Side-chain preferences of a minibinder against a Rhizobiaceae helix-turn-helix regulator

The surface covered by the binder was a largely helical face of a helix-turn-helix transcriptional regulator from Rhizobiaceae, where leucines and tryptophans lay among serines and charged residues. A 65-residue minibinder rested two helices against it. All structures and binding effects described here were predicted by computation, and none was measured.

Target sequence: MIKVLEGRWKLPILLRLSRGGPMRFSDLARSIPDISKRMLSQQLKQMQIDGLVRRITADATLTRVEYQLTDWGKGLKPSLASLVEWAQKAPRHGKHAKKACHQTRLPPGDM

Starting binder sequence: SAMIRARIKFIKMLYRKISSIFGGLAADALESGDMEAYESYMRLWERAASHLKRMLREAEEALAQ

Backbone model:
Amino acid sequence: MIKVLEGRWKLPILLRLSRGGPMRFSDLARSIPDISKRMLSQQLKQMQIDGLVRRITADATLTRVEYQLTDWGKGLKPSLASLVEWAQKAPRHGKHAKKACHQTRLPPGDM
Amino acid sequence: SAMIRARIKFIKMLYRKISSIFGGLAADALESGDMEAYESYMRLWERAASHLKRMLREAEEALAQ
Repeated sequence: MIKVLEGRWKLPILLRLSRGGPMRFSDLARSIPDISKRMLSQQLKQMQIDGLVRRITADATLTRVEYQLTDWGKGLKPSLASLVEWAQKAPRHGKHAKKACHQTRLPPGDM
Repeated sequence: SAMIRARIKFIKMLYRKISSIFGGLAADALESGDMEAYESYMRLWERAASHLKRMLREAEEALAQ
């Protein structure tokens, strides 16, 4: 069960971070349906190790921690832009697509 | 080199997820006869896929160096 969930969260996290500047952990957690804070923390740590995301401290008190894409992660934005455009225009389709994502459909062409 | 390999794995995973999403949306649009939506989803998918394929080639080239 837990293994099935480990890889599913990186795309939603990337989509949120690709839309703008740095995001606080709490804002990111609120923006992604059904993610636990424990899972988000785990995913962000792995994404930092992989060079996708970096953690920044926004103030001198070290109480405001934010996350942003690395330069390499920002290179993914043109590919993510297609998903962002879709999500902004079709909330109704997004709901149905999320249901359908539980059943894998074979895309045209694999890498 | 370990970071480059992790990035290649991630590009491939992202390509599969994007293709599953847009492939499903395109199939649904085709089934309902909505050709405008079908073409829009295919265009979005092709744009994302082309960019990821380029990134993959660059990462694989860097790994071979």

Each candidate was made from, and compared with, the best design so far, termed the baseline.

The first candidate, p.Asp28Gln, altered a first-helix aspartate that had no steady contact with the target. The change was predicted to be affinity-neutral and was not kept. Gln28 rested against target Ala97, a contact that apparently added little.

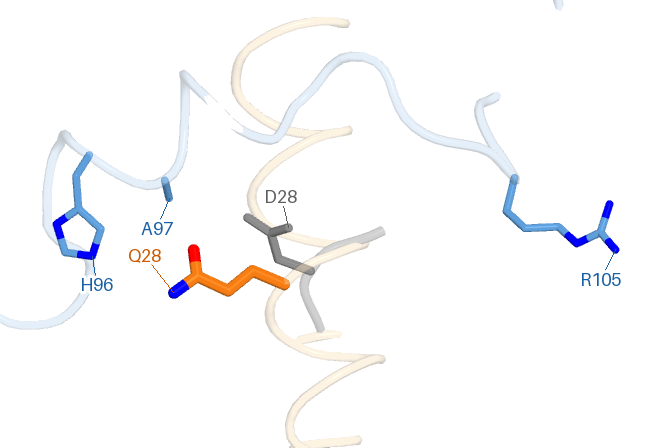
The p.Asp28Gln edit near target His96, Ala97 and Arg105, with the old side chain gray, the new one orange and target residues blue. Dashes in these pictures mark polar contacts in a single prediction; the discussion ignores those that don't recur across predictions.

In the second helix, p.Ala59Leu replaced an alanine that also lacked a steady partner. With this edit the binder was expected to bind better, and it became the baseline. Leu59 reached target Trp72, while the pose shifted and contacts with target Pro108 and Met111 were lost. Covering the indole ring with a longer side chain probably outweighed those losses.

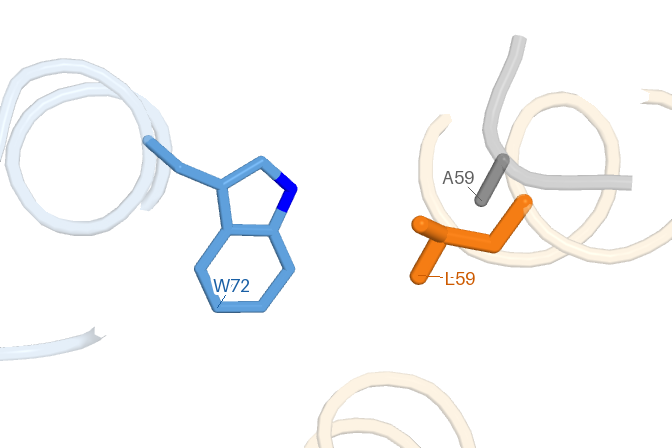
The p.Ala59Leu edit beside target Trp72.

The edit p.Ile21Ala shortened a first-helix residue that lay against target Leu83. On evaluation, it greatly hurt predicted binding. Ala21 met target Trp86 in a shifted pose, and binder Leu44 lost its backbone hydrogen bond to target Ser82. The bulk of isoleucine may have been needed to seat the helices.

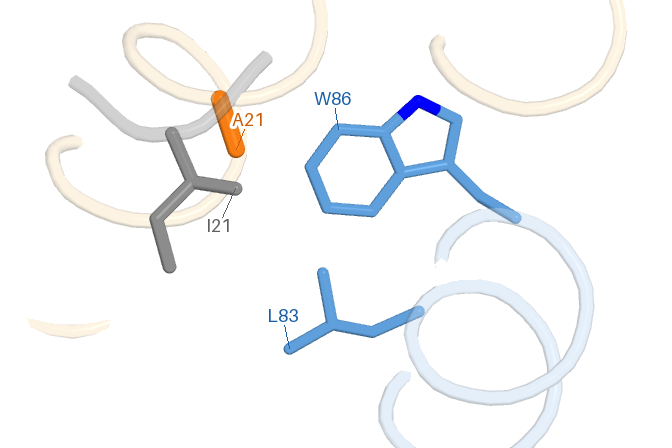
The p.Ile21Ala edit with target Leu83 and Trp86.

One turn along, p.Leu25Phe enlarged a residue touching target Trp86. This was modelled as an affinity-neutral change, and the baseline stood. The ring contacted target Trp86, Ala90, Pro91, His96, Ala97 and Ala100, but the hydrogen bond from binder Leu44 to target Ser82 disappeared, perhaps offsetting the wider coverage.

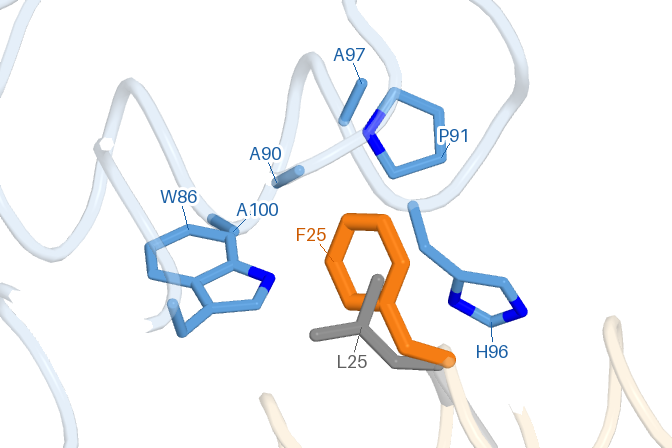
The p.Leu25Phe edit among target Trp86, Ala90, His96 and Ala97, with the old binder superposed on the new pose.

Candidate p.Ile11Phe changed a first-helix isoleucine in contact with target Trp72. Once it was made, the binder was predicted to bind far worse. No reliable pose emerged, so new contacts could not be assigned; possibly the rigid ring did not fit beside the tryptophan.

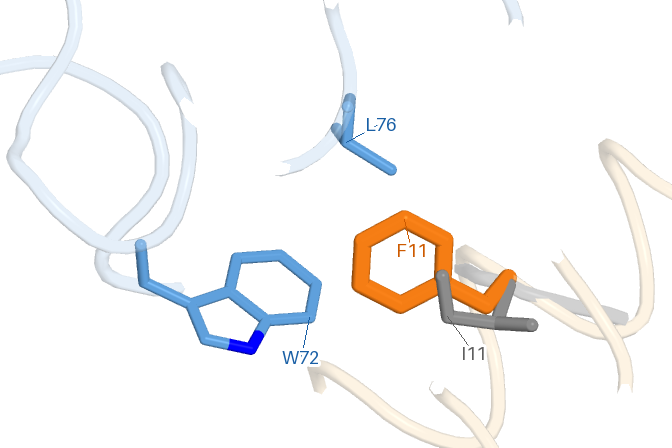
The p.Ile11Phe variant superposed on the earlier pose, near target Trp72 and Leu76.

The edit p.Lys17Gln removed a first-helix charge lying against target Gly7 and Leu11. It helped computed binding and joined Leu59 in the baseline. Gln17 only grazed target Arg8 and Leu11, so packing did not explain the gain. Removing a positive charge near that arginine may have eased repulsion.

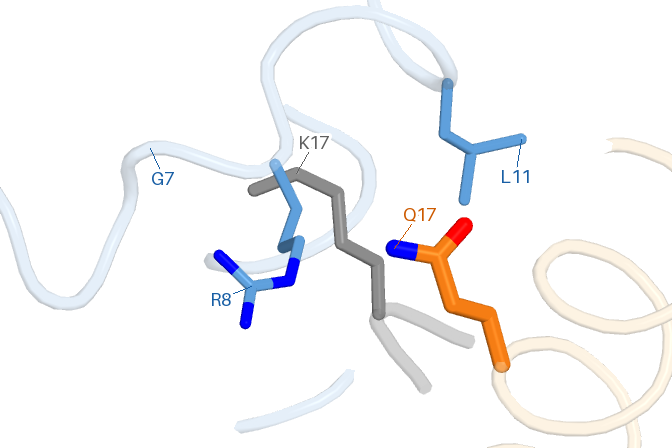
The p.Lys17Gln edit with target Gly7, Arg8 and Leu11.

In p.Leu52Tyr, an aromatic residue replaced a second-helix leucine that touched target Ser79. The change was predicted to reduce affinity. Tyr52 found no steady partner, and binder Ala48 and Arg7 lost their packing against target Ser79 and Gly51, respectively, suggesting that the ring was too bulky for this close approach.

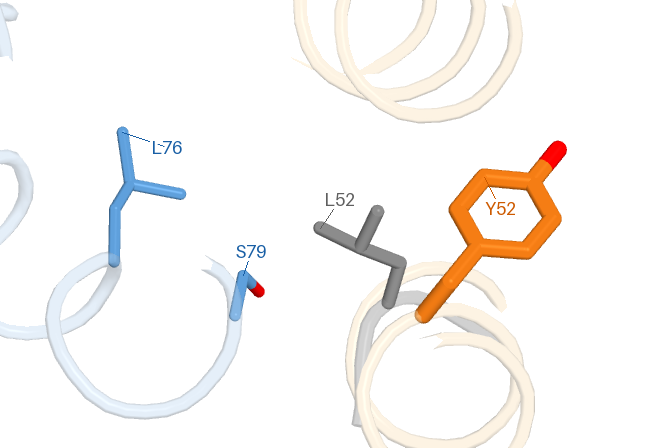
The p.Leu52Tyr edit near target Leu76 and Ser79.

Candidate p.Leu59Val shortened the leucine resting on target Trp72. With valine there, the binder was expected to bind worse. Val59 still touched the tryptophan, but distant contacts with target Gly94, Ala97 and Ala100 were lost. Its shorter reach and poorer helix propensity could both have contributed.

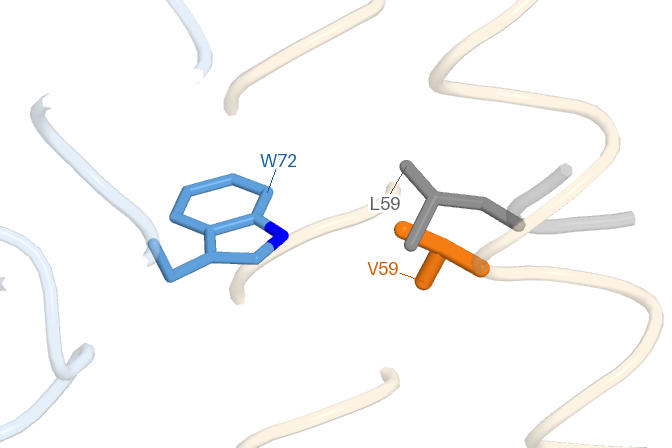
The p.Leu59Val edit beside target Trp72.

The edit p.Leu44Val concerned a second-helix leucine that spanned target Ser82, Glu85 and Trp86, its backbone hydrogen-bonded to the serine. It hurt modelled binding. Val44 retained only packing against Ser82, and the salt bridge from binder Arg47 to target Glu85 was among the other losses. Valine was probably too short to span this patch.

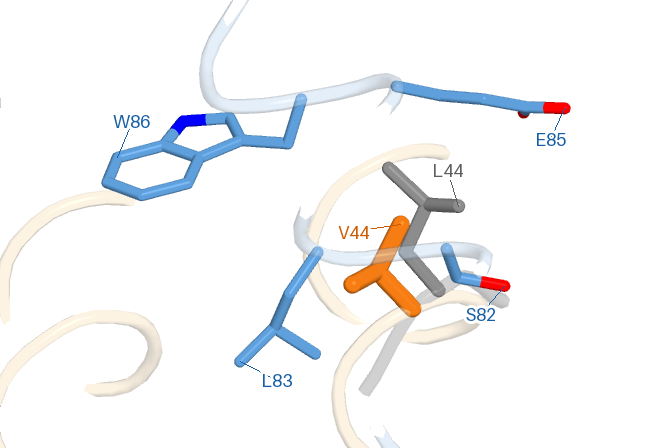
The p.Leu44Val edit with target Ser82, Leu83, Glu85 and Trp86.

Early in the first helix, p.Arg7Tyr replaced an arginine that hydrogen-bonded to the backbone of target Asp50 and Gly51 and leaned on target Gly51 and Trp72. This was computed to be a strongly affinity-reducing change. Tyr7 kept only the tryptophan contact, and binder Met3 and Ala6 parted from target Gly51 and Asp50. Tyrosine presumably could not replace the several hydrogen-bond donors of a guanidinium group.

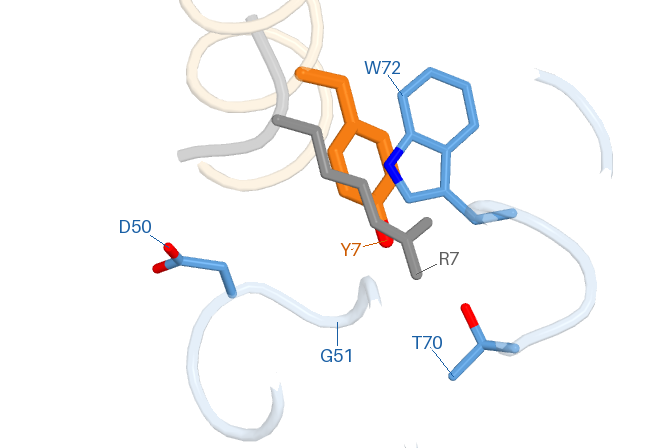
The p.Arg7Tyr edit with target Asp50, Gly51, Thr70 and Trp72.

Candidate p.Leu52Met returned to the leucine against target Ser79. The edited binder was predicted to bind about equally well, and leucine stayed. Met52 preserved the contact, and binder His51 gained a hydrogen bond to the same serine. A flexible nonpolar chain seemed to fit where tyrosine had not.

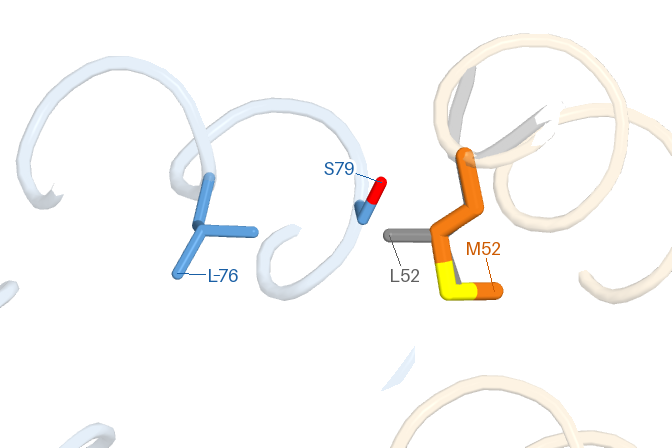
The p.Leu52Met edit near target Leu76 and Ser79.

The edit p.Leu25Gln placed an amide where leucine touched target Trp86 and Ala97. When evaluated, it hurt predicted binding. Gln25 kept only the tryptophan contact, the pose shifted, and binder Asp28 lost its packing against target Gly94 and its hydrogen bond to the backbone of target His96. Since phenylalanine had been tolerated, the position appeared to prefer nonpolar side chains.

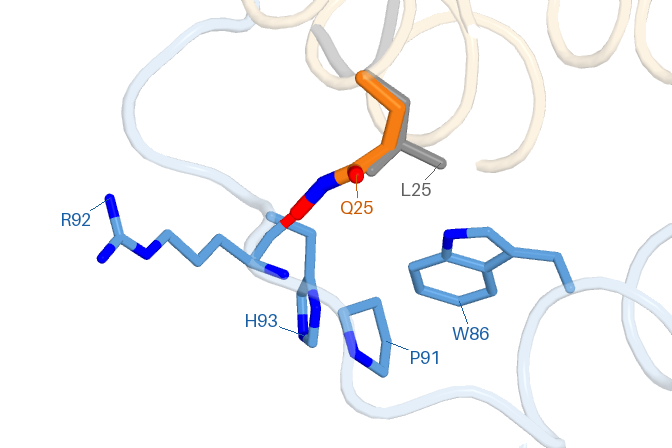
The p.Leu25Gln edit near target Trp86, Pro91, Arg92 and His93, with the old binder superposed on the new pose.

In p.Leu59Glu, an acidic residue replaced the leucine on target Trp72. The change was modelled as affinity-neutral and was not carried forward. Glu59 both lay against the tryptophan and hydrogen-bonded to it. Alongside the alanine and valine results, this suggested that reach mattered more here than hydrophobicity.

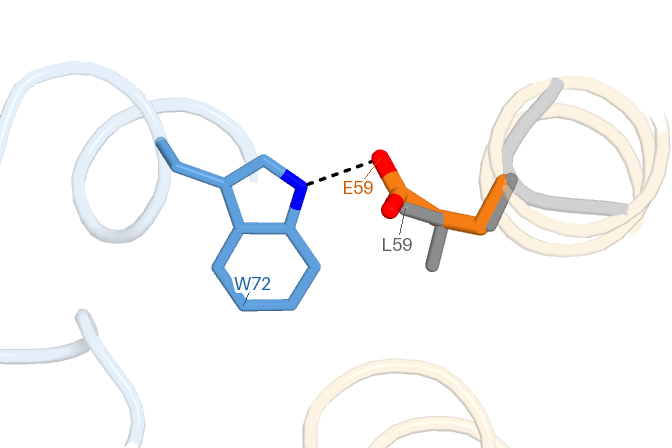
The p.Leu59Glu edit beside target Trp72.

Candidate p.Phe22Met exchanged a first-helix ring that covered target Ser82 and Leu83. With methionine, the binder was expected to bind about as well, leaving the baseline unchanged. Met22 held both contacts, so aromaticity seemed dispensable.

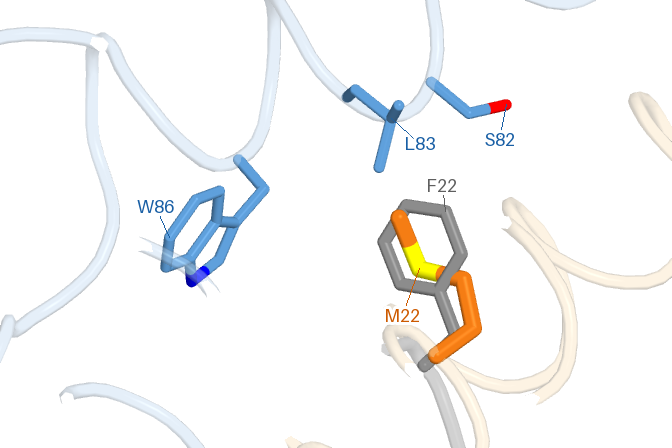
The p.Phe22Met edit with target Ser82, Leu83 and Trp86.

The edit p.Gly24Ala added a methyl group to a first-helix residue that just brushed target His96. It hurt computed binding. Ala24 pressed against the histidine, which gained a hydrogen bond to binder Glu31 but lost one to binder Asp28. The methyl group may have displaced it from a more favorable arrangement.

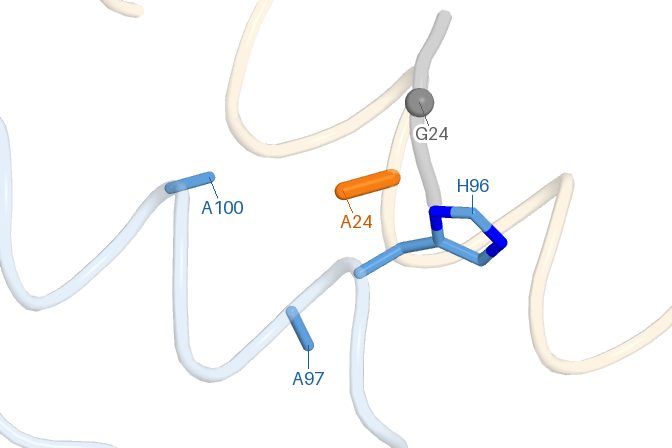
The p.Gly24Ala edit near target His96, Ala97 and Ala100.

In the second helix, p.His51Asn replaced a histidine that hydrogen-bonded to the backbone of target Gly75 and touched target Pro78. The change was predicted to enhance affinity and entered the baseline. Asn51 kept both interactions and added a hydrogen bond to target Ser79, probably because its compact amide could donate and accept at a suitable spacing.

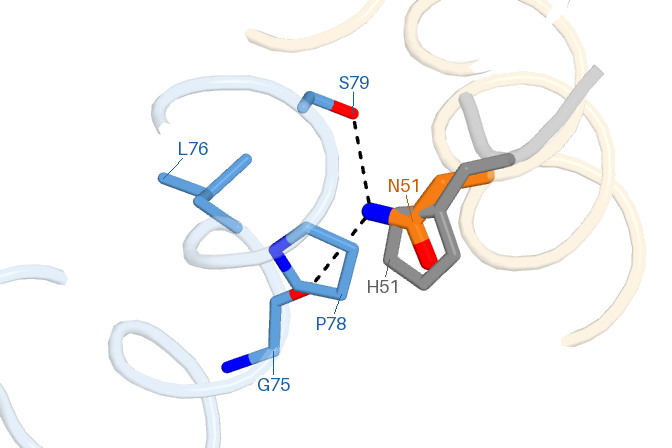
The p.His51Asn edit with target Gly75, Leu76, Pro78 and Ser79.

The best design overall was p.Lys17Gln + p.His51Asn + p.Ala59Leu. Its interface was modelled with confidence, and it was predicted to bind far better than the starting design.

Final binder sequence: SAMIRARIKFIKMLYRQISSIFGGLAADALESGDMEAYESYMRLWERAASNLKRMLRELEEALAQ

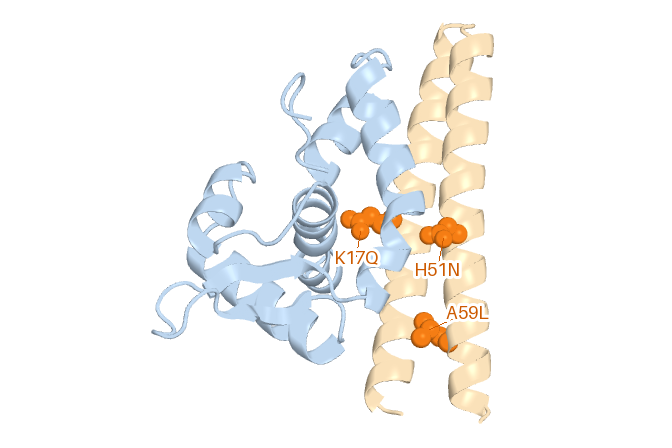
The final complex, with the target pale blue, the binder pale orange and side chains that differ from the start as orange spheres.

Taken together, the predictions favored nonpolar contact with the target's tryptophans and leucines. Target Trp72 was well served by isoleucine at binder position 11 and a side chain with the reach of leucine or glutamate at 59. Around target Leu83 and Trp86, the binder did best with isoleucine at 21, leucine at 44 and sizeable nonpolar residues at 22 and 25, while leucine or methionine suited position 52. Binder Phe10 and Met55 also formed part of the interface but were never varied.

The favored polar residues on the binder were arginine at 7, bonding to the target backbone, asparagine at 51, bridging target Gly75 and Ser79, and glutamine rather than lysine at 17. The predictions argued against the aromatic replacements tried at 7, 11 and 52, shorter side chains at 21, 44 and 59, a polar amide at 25, and even a methyl group added to binder Gly24.